Editing a minibinder against a Bacteroidales GNAT family acetyltransferase

The target was a GNAT family acetyltransferase from Bacteroidales.

Target sequence: MIRKGIFDDAAAIAEIFNYYVQTSTVIFSNTLLSADDMKQKLAPIVGQFPFYVWEEDGKVLGYCYAHKFHPDPVYAETWELTAYLDKNATGKGIGTKLLRFLIEQCRLAGAHTLVTFVTGGNEPCERMMTSLGFVQTGIIRQSGHKFNQYLDDVIYQLLL

Starting binder sequence: SEAAEQQEIRDLRPDSRGLYELIKDDGDPALLAEYRRIAANPNASLAELRSLHRKLAEAFEAQ

All structures and effects on binding described here came from structure prediction, so they are presumably sensible estimates, but none was measured.

1. E21R, in the binder's first helix, brought a large predicted loss, and the starting sequence remained the parent. E21 had rested against target E104 despite their shared negative charge, so arginine might have seemed the natural partner. However, the model could not place the edited binder with confidence, which left no reliable contacts to explain the loss.

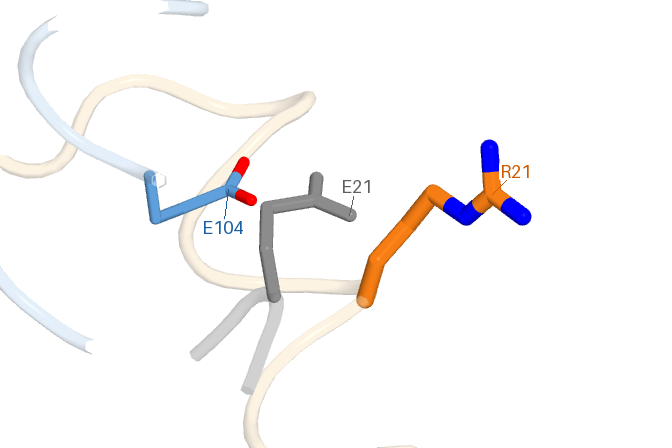
E21R is laid onto the parent's pose beside target E104, with the old side chain in gray, the new one in orange and the target in blue. Each close-up shows one of several predicted models, with close polar atoms joined by dashes; the description keeps to bonds found in a majority of the models.

2. R54W, in the third helix, left computed binding about level and was not kept. The arginine had only grazed target M1, whereas the tryptophan packed against it, and binder H53 gained a hydrogen bond to the backbone of target I2. The added contact brought no clear benefit.

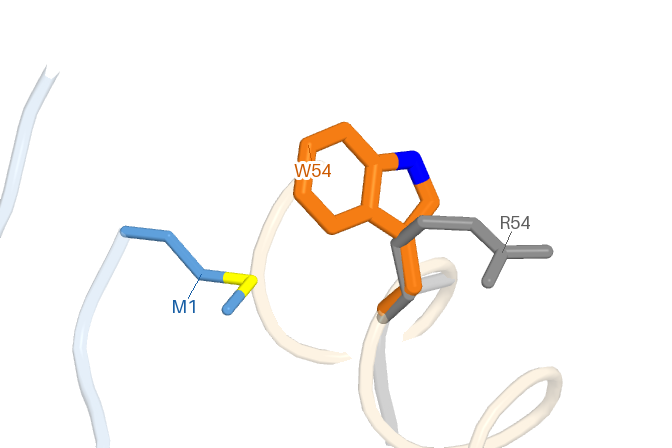
Binder edit R54W is shown with target M1.

3. With P14V, in the first helix, the modelled interface improved, and this design became the parent sequence. Proline and valine made the same backbone hydrogen bond to target Q105, so the contacts did not explain the gain. Proline lacks an amide hydrogen and constrains the backbone, and a small residue without those limits may have suited the helix better.

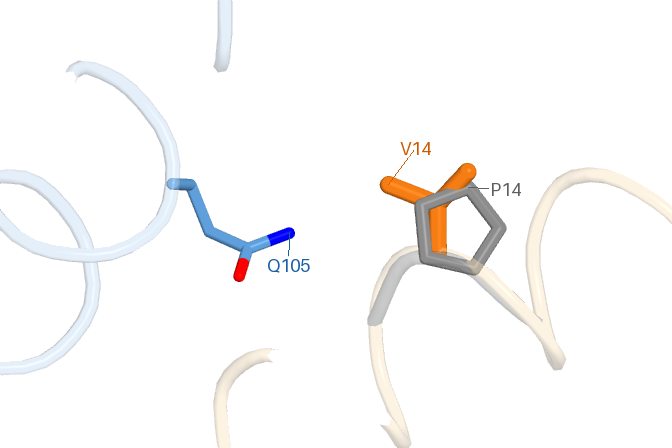
P14V is shown with target Q105.

4. L49H, in the third helix, made the design more likely to bind, by the model, and was carried forward with V14. Neither residue at this position stayed in contact with the target. Elsewhere, binder R54 settled against target M1, while binder D15 lost its packing with target F101 and its hydrogen bond to target Q105. Any benefit was presumably indirect, and these mixed changes did not reveal its source.

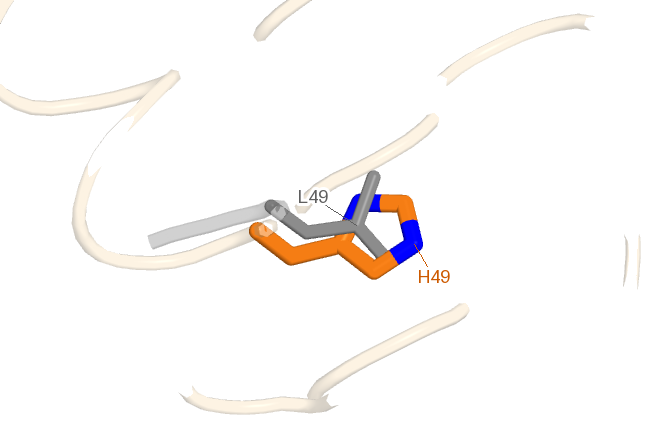
L49H is shown with no target residue near enough to draw.

5. R17Y, in the first helix, was predicted to destabilize the complex severely and was dropped. Tyrosine lay against target L108 as arginine had, and binder D15 recovered its contacts with target F101 and Q105. However, binder V14 lost its backbone hydrogen bond to Q105, and binder E21 no longer packed against target E104. The rigid ring may have displaced this stretch of helix in a way that a flexible chain did not.

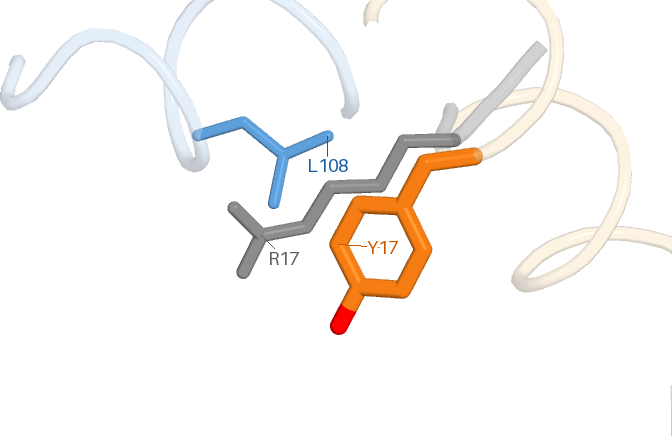
R17Y is shown with target L108.

6. Computed binding went up with H53F, in the third helix, and the edit joined V14 and H49 in the parent sequence. Histidine had only skimmed target I2 and R3, while phenylalanine packed against both. A nonpolar ring plausibly suited the isoleucine and the hydrocarbon stem of the arginine better. Binder D15 also regained its hydrogen bond to target Q105 and binder E58 reached target M1, although binder F60 lost contact with target F101.

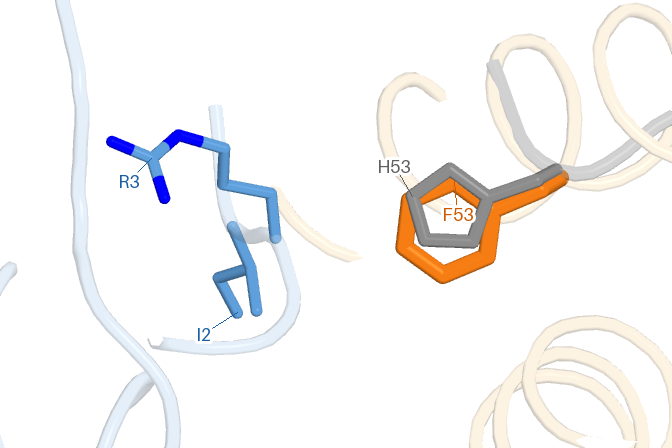
H53F is shown with target I2 and R3.

7. R54Q made no appreciable difference to predicted binding, so arginine stayed. Glutamine leaned on target M1 just as arginine did in the parent sequence. Together with the earlier tryptophan design, this suggested that binder position 54 tolerated quite different side chains and did not need a positive charge.

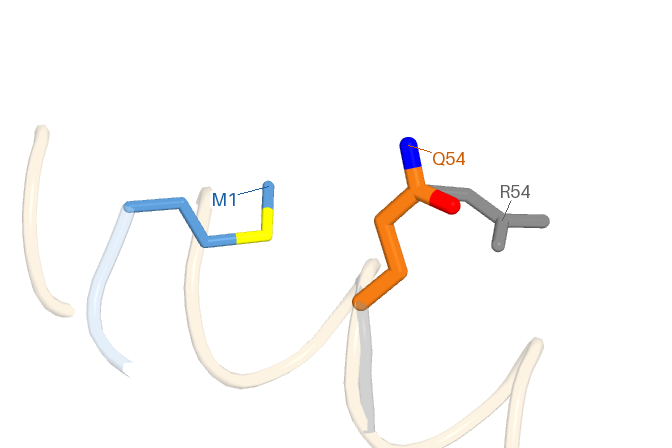
R54Q is shown with target M1.

8. The modelled interface held steady with R17K, and the parent sequence was unchanged. Lysine preserved the contact with target L108. Like arginine, it offers a flexible hydrocarbon chain with a positive tip. Since tyrosine had also touched L108 yet fared far worse, flexibility, charge or both probably mattered more than the contact alone.

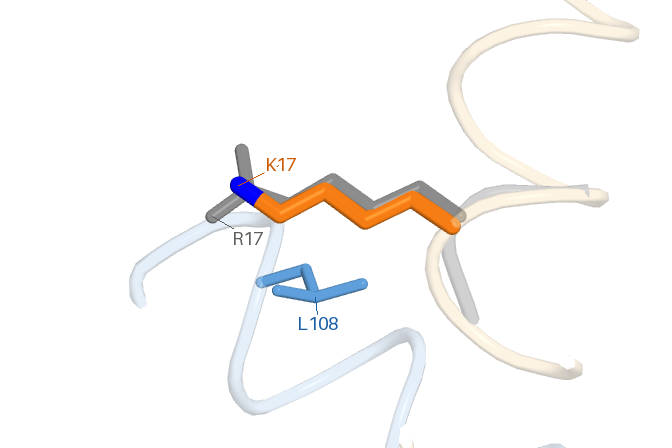
R17K is shown with target L108.

9. F60Q, in the third helix, sent computed binding sharply down and was rejected. Phenylalanine had nestled against target I2, K97 and R100, whereas glutamine offered only a hydrogen bond to the K97 backbone. Binder E58 and E61 both lost their packing with target M1, and E61 also lost its hydrogen bond to the target I2 backbone and ended up near the like charge of target E56. A new contact between binder L22 and target R100 did not compensate. The ring appeared to anchor this end of the helix by covering the nonpolar parts of those target side chains.

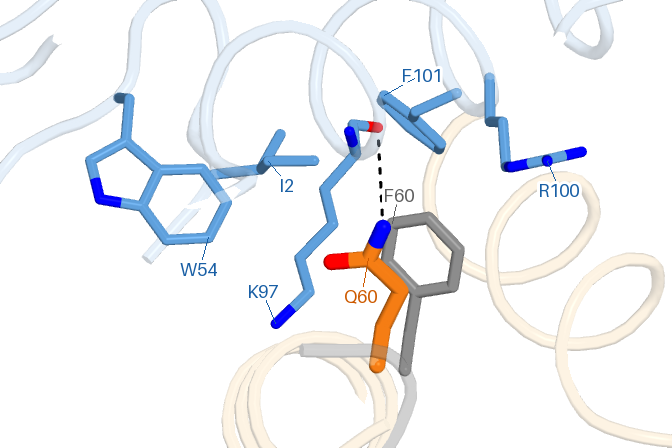
F60Q is shown with target I2, W54, K97, R100 and F101.

10. V14Y gave a predicted loss, and valine was retained. Tyrosine kept the backbone hydrogen bond to target Q105, added hydrogen bonds to the backbones of target Q105 and A109, and packed against Q105, L108 and A109. These richer contacts did not account for the result. Fitting so large a ring may have carried a cost, which would be consistent with valine outperforming both tyrosine and the constrained proline.

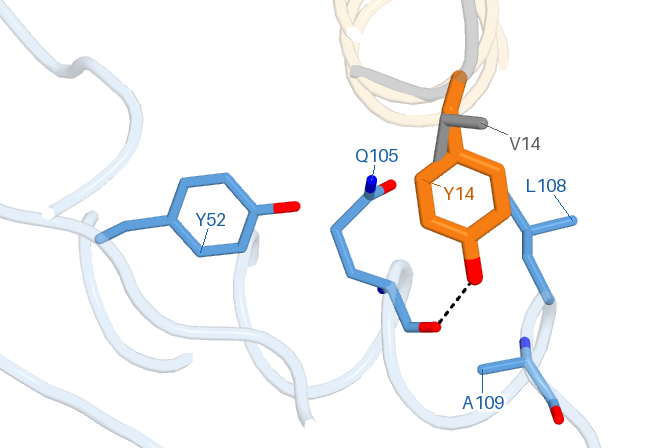
V14Y is shown with target Y52, Q105, L108 and A109.

11. After E58K, in the third helix, the design was about as likely to bind as before, by the model, and the edit was not adopted. Glutamate had touched target M1, while lysine found no lasting partner. Neither that contact nor the negative charge seemed important here.

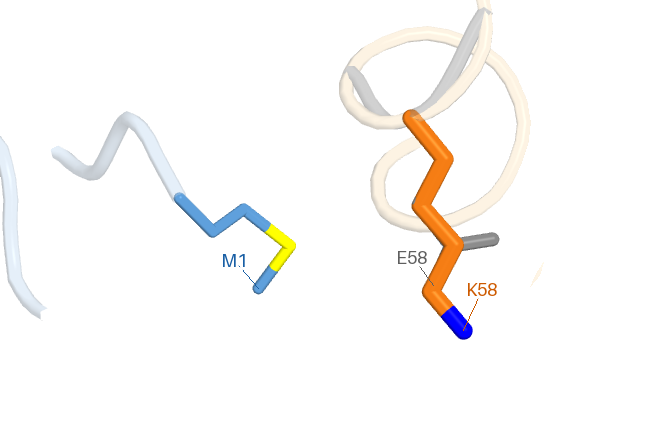
E58K is shown with target M1.

12. The modelled interface deteriorated with D15H, in the first helix, so aspartate stayed. It had formed a salt bridge with target K4, hydrogen bonded to target Y52 and Q105, and packed against Y52 and F101. Histidine kept the aromatic packing and the Y52 bond, but merely rested against K4 and lost the Q105 bond. Binder D11 took over the salt bridge, and the close approach of like charges between binder E21 and target E104 disappeared. Neither change was enough, suggesting that this polar cluster favored a compact carboxylate at position 15.

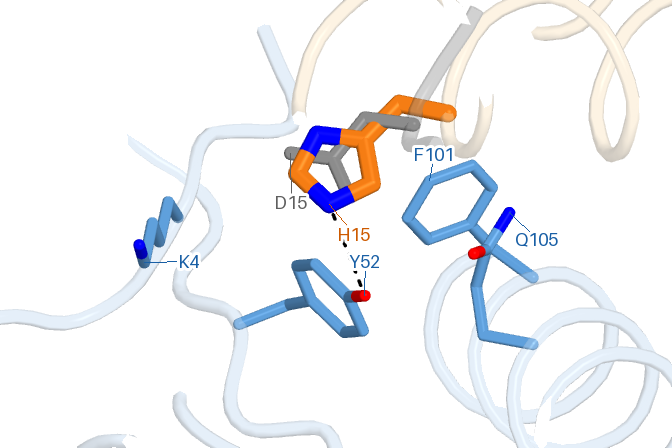
D15H is shown with target K4, Y52, F101 and Q105.

13. E61I, near the end of the third helix, lowered computed binding and was discarded. Isoleucine preserved the packing against target M1 and W54, along with the backbone hydrogen bond to target K97. Its side chain could not replace glutamate's hydrogen bond to the backbone of target I2, which was the likely reason for the loss.

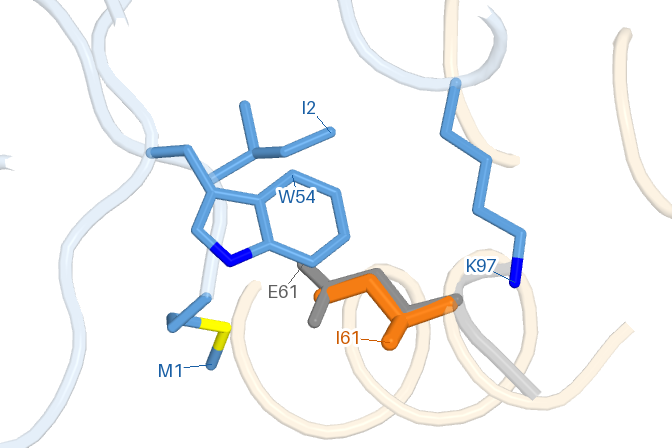
E61I is shown with target M1, I2, W54 and K97.

14. E58V was predicted to be roughly neutral, and glutamate remained in the parent sequence. Like lysine before it, valine gave up the contact with target M1 and made no steady replacement. This supported the view that position 58 contributed little to the modelled interface.

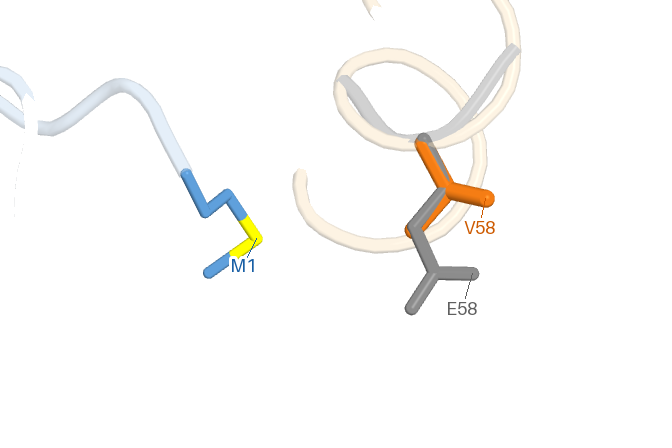
E58V is shown with target M1.

15. Computed binding hardly moved with I9K, in the first helix, and the edit was not taken forward. Neither isoleucine nor lysine engaged the target consistently, which probably explained the tolerance for a new charge. Binder E58 lost its contact with target M1, again at no evident cost.

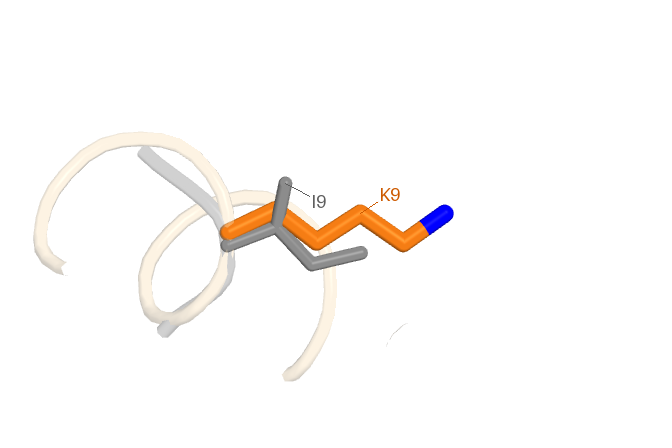
I9K is shown with no target residue close enough to include.

16. D15Q left the design less likely to bind, by the model, and aspartate was kept. Glutamine still packed against target Y52 and F101 but lost the salt bridge to K4 and the hydrogen bonds to Y52 and Q105. Binder D11 again paired with target K4 and binder L22 touched target R100, while binder F53 came away from target I2. As with histidine, packing apparently could not substitute for aspartate's charge and hydrogen bonding geometry.

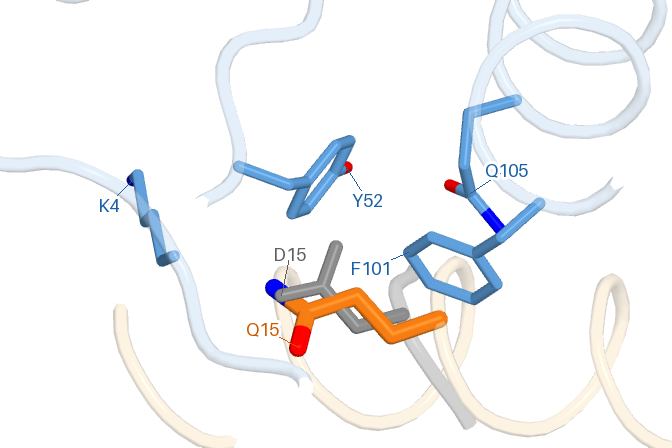
D15Q is shown with target K4, Y52, F101 and Q105.

The best design overall was design 6, which carried P14V, L49H and H53F. By the model, it was far more likely to bind than the starting sequence, and its interface was predicted with confidence.

Final binder sequence: SEAAEQQEIRDLRVDSRGLYELIKDDGDPALLAEYRRIAANPNASLAEHRSLFRKLAEAFEAQ

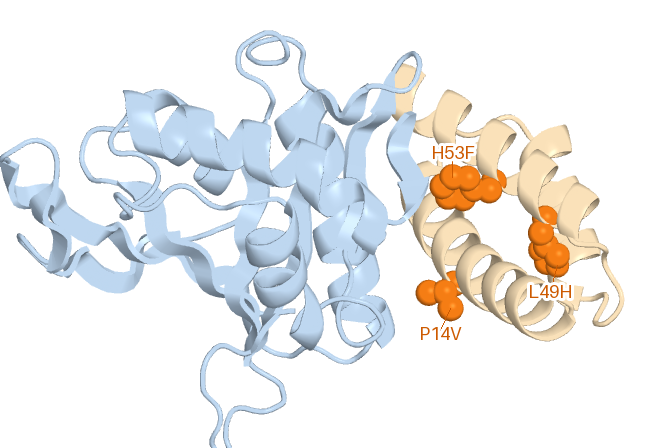
The whole final complex is shown with the target in pale blue, the binder in pale orange and the side chains that differ from the start as orange spheres.

On the binder's first helix, the predictions favored aspartate at position 15, where it linked target K4, Y52 and Q105. They preferred valine to proline or tyrosine at 14, and a flexible, positive arginine or lysine at 17 against target L108. Binder L19 and L22 covered target F101, though neither was edited. On the third helix, they favored phenylalanine at 53 against target I2 and R3, phenylalanine at 60 against target I2, K97 and R100, and glutamate at 61 to reach the I2 backbone. Histidine at 49 was preferred to leucine without a steady target contact, while positions 9, 54 and 58 tolerated the replacements tried.

The predictions weighed most heavily against trading the ring at binder position 60 for glutamine, placing tyrosine at 17, and switching E21 to arginine, however inviting the nearby target E104 looked. They also disfavored giving up the polar contacts of binder D15 or E61, even when the replacement still packed against the target.